The target was acyl-CoA thioester hydrolase YbgC from Planctomycetota: MSTEHFPQNVTVDSNTTQIVPRYVETDQGGVVHHTVYPIYFEVGRTELLRDNGLAYSELEKAGVFFVVSDMTVKYRRPAFYDEKLLLITTCTKTTNARVEHHYELKRAETGVTLAEGTTTLACIDKQGKVCRMPEFMFPED

The starting binder was this nanobody, numbered sequentially along its chain: QLQLVESGGGLVQAGGSMRLSCAASRNIKSYVVGWHRQAPGKQRELVAKILLDIPKYADSVKGRFTISRDNTKNTVYLQMNSLKVEDTAVYYCAAARFMSSKAYWGQGTQVTVSS

Backbone model:
Amino acid sequence: MSTEHFPQNVTVDSNTTQIVPRYVETDQGGVVHHTVYPIYFEVGRTELLRDNGLAYSELEKAGVFFVVSDMTVKYRRPAFYDEKLLLITTCTKTTNARVEHHYELKRAETGVTLAEGTTTLACIDKQGKVCRMPEFMFPED
Amino acid sequence: QLQLVESGGGLVQAGGSMRLSCAASRNIKSYVVGWHRQAPGKQRELVAKILLDIPKYADSVKGRFTISRDNTKNTVYLQMNSLKVEDTAVYYCAAARFMSSKAYWGQGTQVTVSS
């Protein structure tokens, strides 16, 4: 049985993803390198979209593409090789052309926050120009 | 305000088929719409959902149930084939805007599968 990962709500604005840092993601001392966190963030927002019944690849087939226009990372405590982490990804704001996410990375064992971050995605067309997202993707109000 | 009304439930023999309908009070093109069910003594579970004509299914119903929508009638359907006794439940239609915390629910329709 491959999927207890079928979310129980028709839509969600947040998800939690487990991450276990691999050796290649760490420095000599087993500490996750500061440049790795955006990769973790991408995993989180990709899985959040999947929880809502879409994949970025499906949007791309429809001519809807996203690029990161802005990113922040705040490093609070080190994350270590082979420890269990929980990444909480939340979609915090959507406009007609941009999507904002917040990320919180926690040590699973203790619940302590290790890092936080944000991204802003801009919707672009096949020519690379900023465009409107499909109407269903942003709030009615 | 979005109102949802389920219909099409009833009694069916195992191995049979049934189609549920969920009629919406206004256009639902921009909504994620799903079917949930709750069997006696069990928690409510999502069995199928659809957004942009992209369906997703719980493993327990894959290959037997088909969700579809007709936006001109503001209606979402659940075609249930090869029904089993364990499919017996109250089936609820639910709808929400993409990544919204608010969902709208119907009152439910009973499906009973007899052996």

All structures and outcomes here were predicted by a model, and none was tested experimentally.

The first mutant combined K49S and L52V in the binder's CDR2. K49 had packed on target V10 and hydrogen-bonded to the backbone of V10 and D51, while binder L52 rested against target F136. The calculation strongly disfavored the pair, and no reliable pose emerged. Serine was probably too short to replace lysine's bonds, though L52V may have shared the blame.

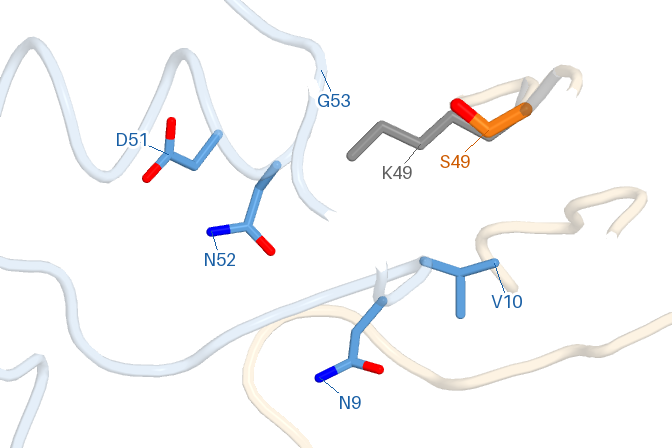
K49S overlaid on the earlier pose near target V10 and D51, with the old side chain gray, the new one orange and target residues blue. Each close-up shows one of several predicted models, with close polar atoms joined by dashes; a bond that most other predictions lack is treated as absent in the text.

The starting design remained the template for V32E and A103S. Binder V32 had touched target V10 and T11, whereas A103 had no consistent partner. Predicted affinity fell sharply, and the model could not place the binder with confidence. Burying a charge against a valine was a plausible cause, but the two mutations were not separated.

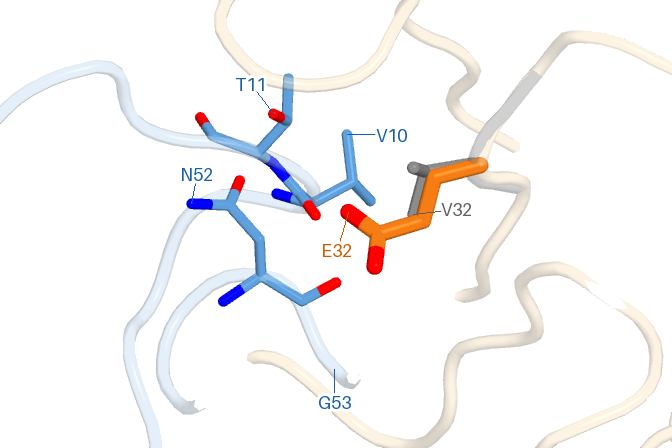
V32E superimposed on the earlier pose beside target V10 and T11.

M99Y changed a CDR3 methionine that lay against target L48, L49, N52 and C91. It was predicted to improve binding and became the template. Tyrosine kept all those partners except L49, and its backbone hydrogen-bonded to target N52. Binder S100 gained a backbone bond with target V12, while binder K56 left target G53. The aromatic ring may have filled this largely nonpolar pocket better than a flexible methionine.

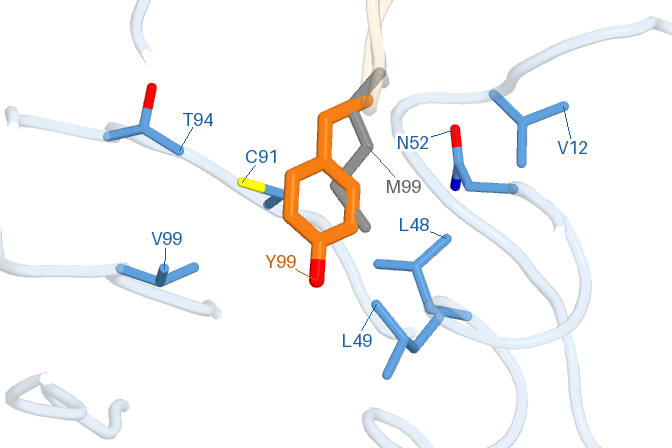
M99Y among target L48, L49, N52 and C91.

Y99K then replaced that tyrosine, in contact with target L48, N52 and C91, with lysine. By the model, this mutant was far less likely to bind, and its placement was uncertain. Lysine's charged tip presumably paid heavily for leaving water to enter the pocket.

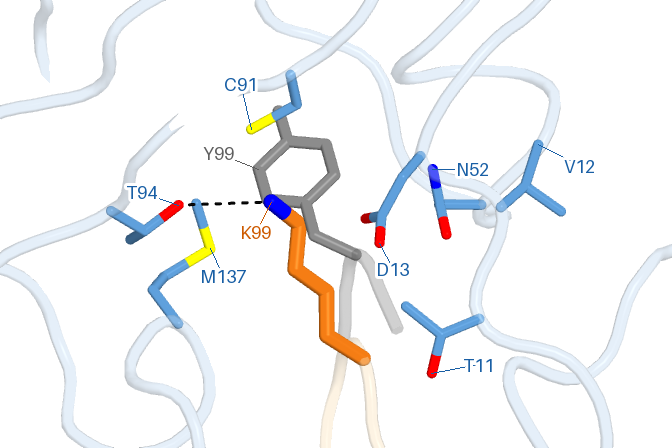
Y99K near target D13, N52 and C91.

A94I and Y99Q came together, altering an alanine that grazed target V10 and the same pocket tyrosine. They were predicted to destabilize the complex greatly. Binder I94 now packed on V10, but Q99, though still touching target N52 and C91, lost L48. The bond from binder S100 to target V12 also disappeared. A polar amide probably suited the pocket poorly, although the added bulk at 94 could also have hurt.

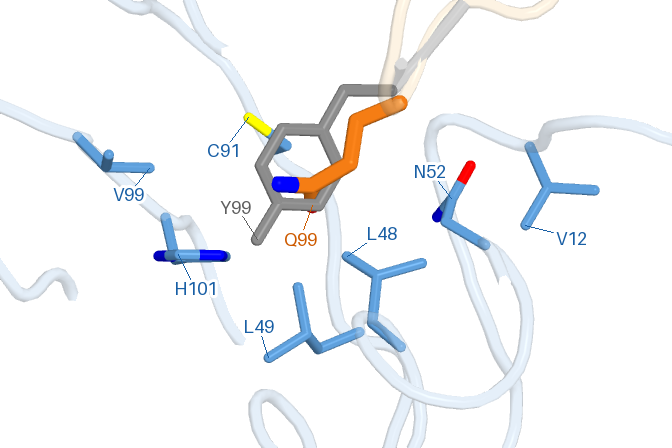
Y99Q with target L48, N52 and C91.

A58V enlarged a binder alanine that sat against target F6. Predicted affinity fell. Valine still touched F6, while binder Y99 lost its backbone bond to target N52. The branched side chain may have nudged the binder out of position.

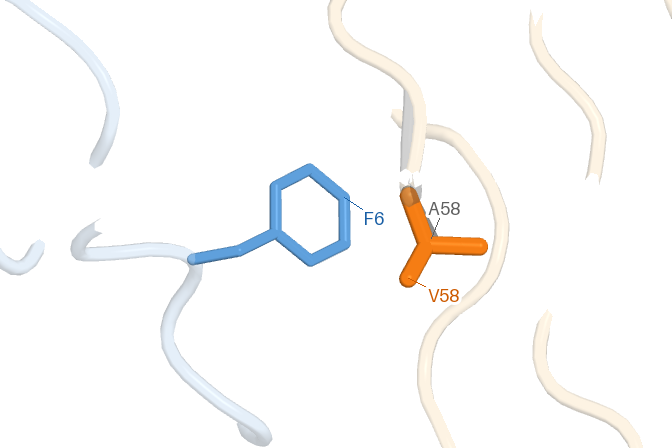
A58V beside target F6, with the old binder laid onto the new pose.

In the Y31S and L52K mutant, the original tyrosine had only brushed target E140, and the leucine had packed on target F136. The pair was predicted to impair binding. S31 made no lasting contact, and K52 stayed on F136. Binder R97 gained a salt bridge to target E140, but S100 lost its bond with target V12. A charge beside the aromatic ring may have been costly, as may the loss of tyrosine.

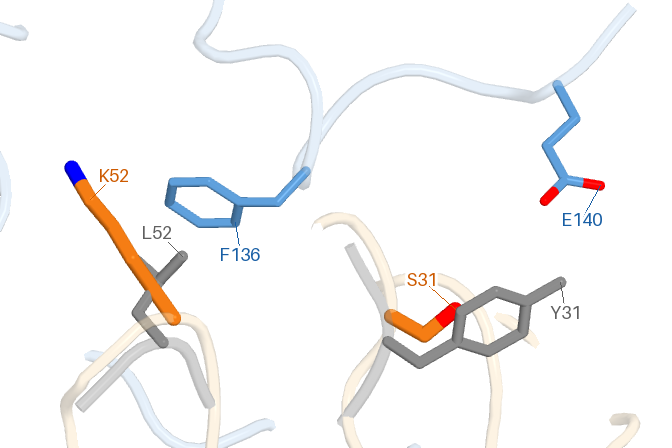
L52K and Y31S with target F136 and E140.

V32N put an amide where the binder's valine met target V10 and T11. The calculation disfavored it. Asparagine kept both contacts and added a hydrogen bond to the backbone of target N52, while binder L46 lost its bond to target Q8. A polar group gives up bonds to water when buried, and the new bond perhaps did not repay that cost.

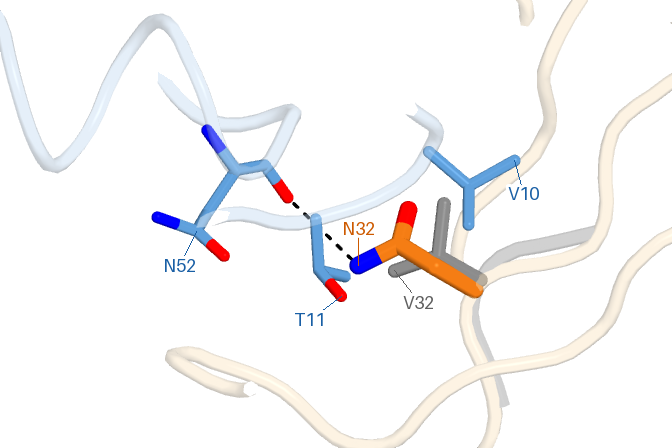
V32N with target V10, T11 and N52.

Y57L was paired with F98S. Binder Y57 had scarcely reached target F6, but F98 had nestled among target L49, N52, L54, F136 and M137. Predicted affinity dropped steeply, leaving no dependable pose. Emptying that hydrophobic hollow seemed the likelier cause, though neither mutation was tried alone.

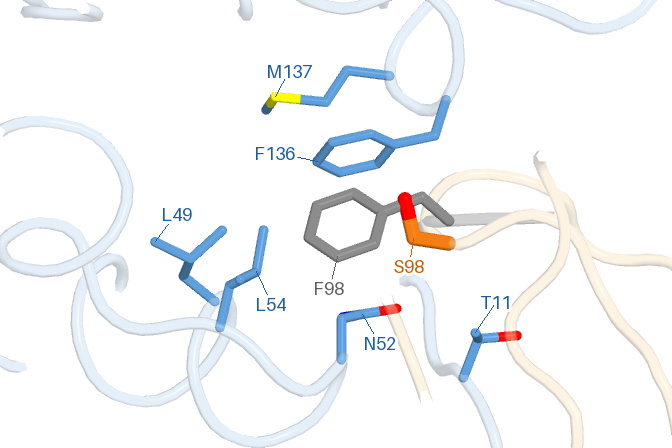
F98S overlaid on the earlier pose among target L49, L54, F136 and M137.

R97V replaced a binder arginine that had hydrogen-bonded to the backbone of target E135 and F138, touched E140 and bonded to T11 through its own backbone. The model rated the mutant less likely to bind. Valine packed only on target P139, and several neighboring contacts shifted. Arginine's reach and hydrogen-bond donors probably suited the backbone carbonyls here.

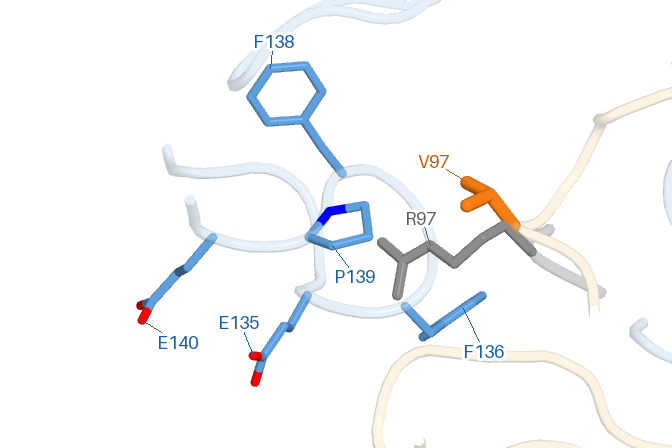
R97V with target E135, F138, P139 and E140.

S30M and S100K changed two binder serines. S30 had touched target F136, and the backbone of S100 had bonded to target T11 and V12. The mutant was strongly disfavored by the calculation, which found no convincing placement. A long lysine might have disrupted the close approach of the backbones, but methionine's part was unknown.

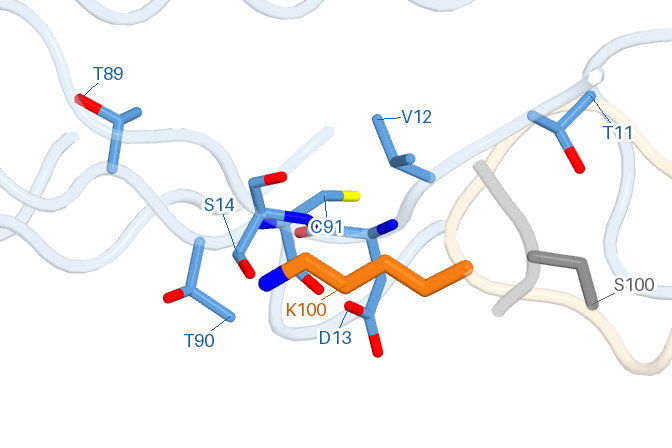
S100K superimposed on the earlier pose near target T11, V12 and D13.

S30N and K56R altered the serine on target F136 and a lysine that only skimmed target F6, G53 and E58. They were predicted to stabilize the complex, and both joined M99Y in the template. N30 packed on target E135 and F136 and hydrogen-bonded to E140. R56 formed a salt bridge with target E58 and a bond to the backbone of G53. Either side chain could have helped by offering donors to nearby acidic groups.

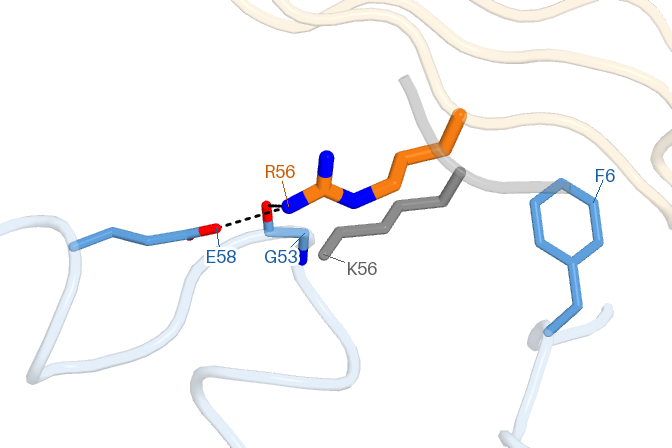
K56R with target F6, G53 and E58.

K49I and Y99I replaced the lysine bonded to target V10 and D51 and the tyrosine, which now lay against target L48, C91, T94 and V99. The pair was predicted to impair binding severely. I49 touched target F6 and V10 but lacked lysine's hydrogen bonds. I99 contacted target D13, N52 and C91 but lost L48, T94 and V99. Both the missing bonds and a poorly filled pocket may have mattered.

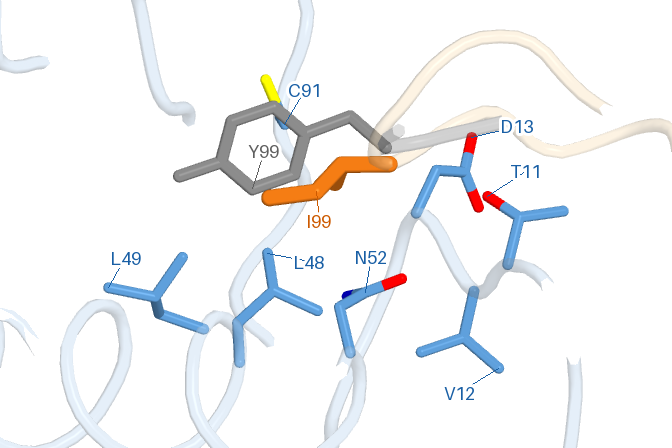
Y99I near target D13, L48, N52 and C91.

R56M and S101H changed the arginine that engaged target G53 and E58 and a serine touching target D13. Predicted affinity declined. M56 packed on target F6 and G53 without the salt bridge, while H101 gained a hydrogen bond to D13. That gain perhaps failed to offset arginine's lost bonds, although other CDR3 contacts also rearranged.

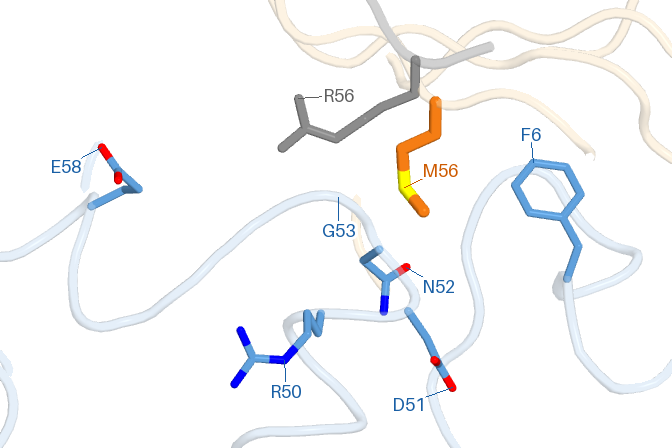
R56M with target F6, G53 and E58.

V32L added one carbon to the binder side chain facing target V10 and T11. By the model, binding became much less likely. Leucine retained both partners, while binder Y99 lost target V99 and binder S101 lost target D13. These small changes did not explain so large an effect, though the site may have had room only for valine.

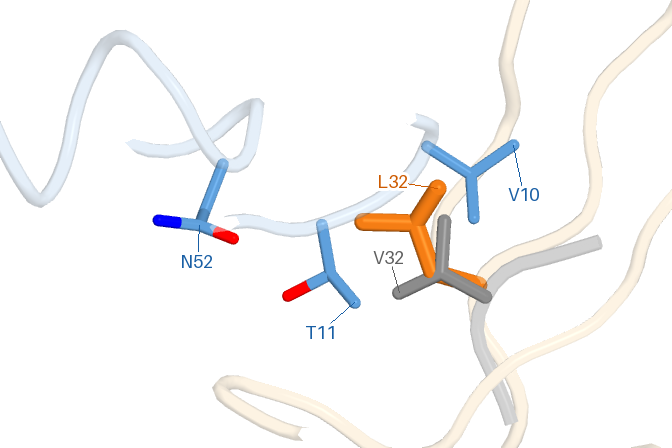
V32L with target V10, T11 and N52.

L51V and F98L trimmed two hydrophobic binder residues. Both had touched target L54 and F136, and F98 had also met L49, N52 and M137. Predicted affinity rose, and both mutations were kept. V51 retained its partners, while L98 gave up target L54 and gained a backbone bond with F136. Binder L52 now reached target L54 and binder Y31 bonded to target E140, although R56 lost its bond to target G53. Smaller side chains that stayed nonpolar may together have let the loops settle closer.

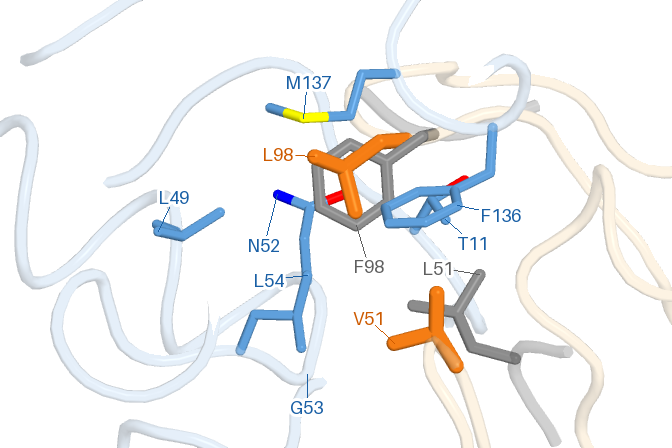
F98L and L51V among target L49, L54, F136 and M137.

This mutant was the best overall, carrying S30N, L51V, K56R, F98L and M99Y. The calculation favored it far above the starting design and modelled its interface confidently: QLQLVESGGGLVQAGGSMRLSCAASRNIKNYVVGWHRQAPGKQRELVAKIVLDIPRYADSVKGRFTISRDNTKNTVYLQMNSLKVEDTAVYYCAAARLYSSKAYWGQGTQVTVSS

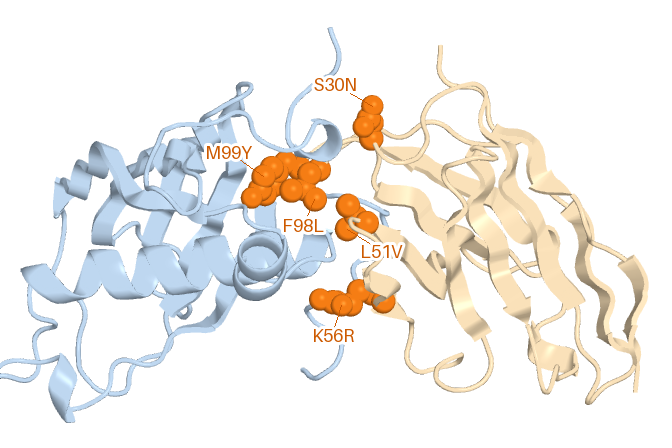
The whole final complex, with the target pale blue, the binder pale orange and side chains that differ from the start as orange spheres.

The predictions favored a binder anchored by CDR3: tyrosine at 99 in the pocket around target L48 and C91, a hydrophobic residue such as leucine at 98 against target L49, F136 and M137, and arginine at 97 reaching the backbone of target E135 and F138. In CDR2 they favored lysine at 49 for backbone bonds, nonpolar residues at 51 and 52 on target L54 and F136, and arginine at 56 opposite target E58, which arrived together with asparagine at 30 in CDR1.

They also favored keeping the binder compact at V32, A58 and possibly S100. The changes to avoid, by the model, were extra bulk at those sites, polar or charged replacements at 32 and 98, lysine or smaller nonaromatic residues at 99, and loss of the long hydrogen-bond donors at 49, 56 and 97.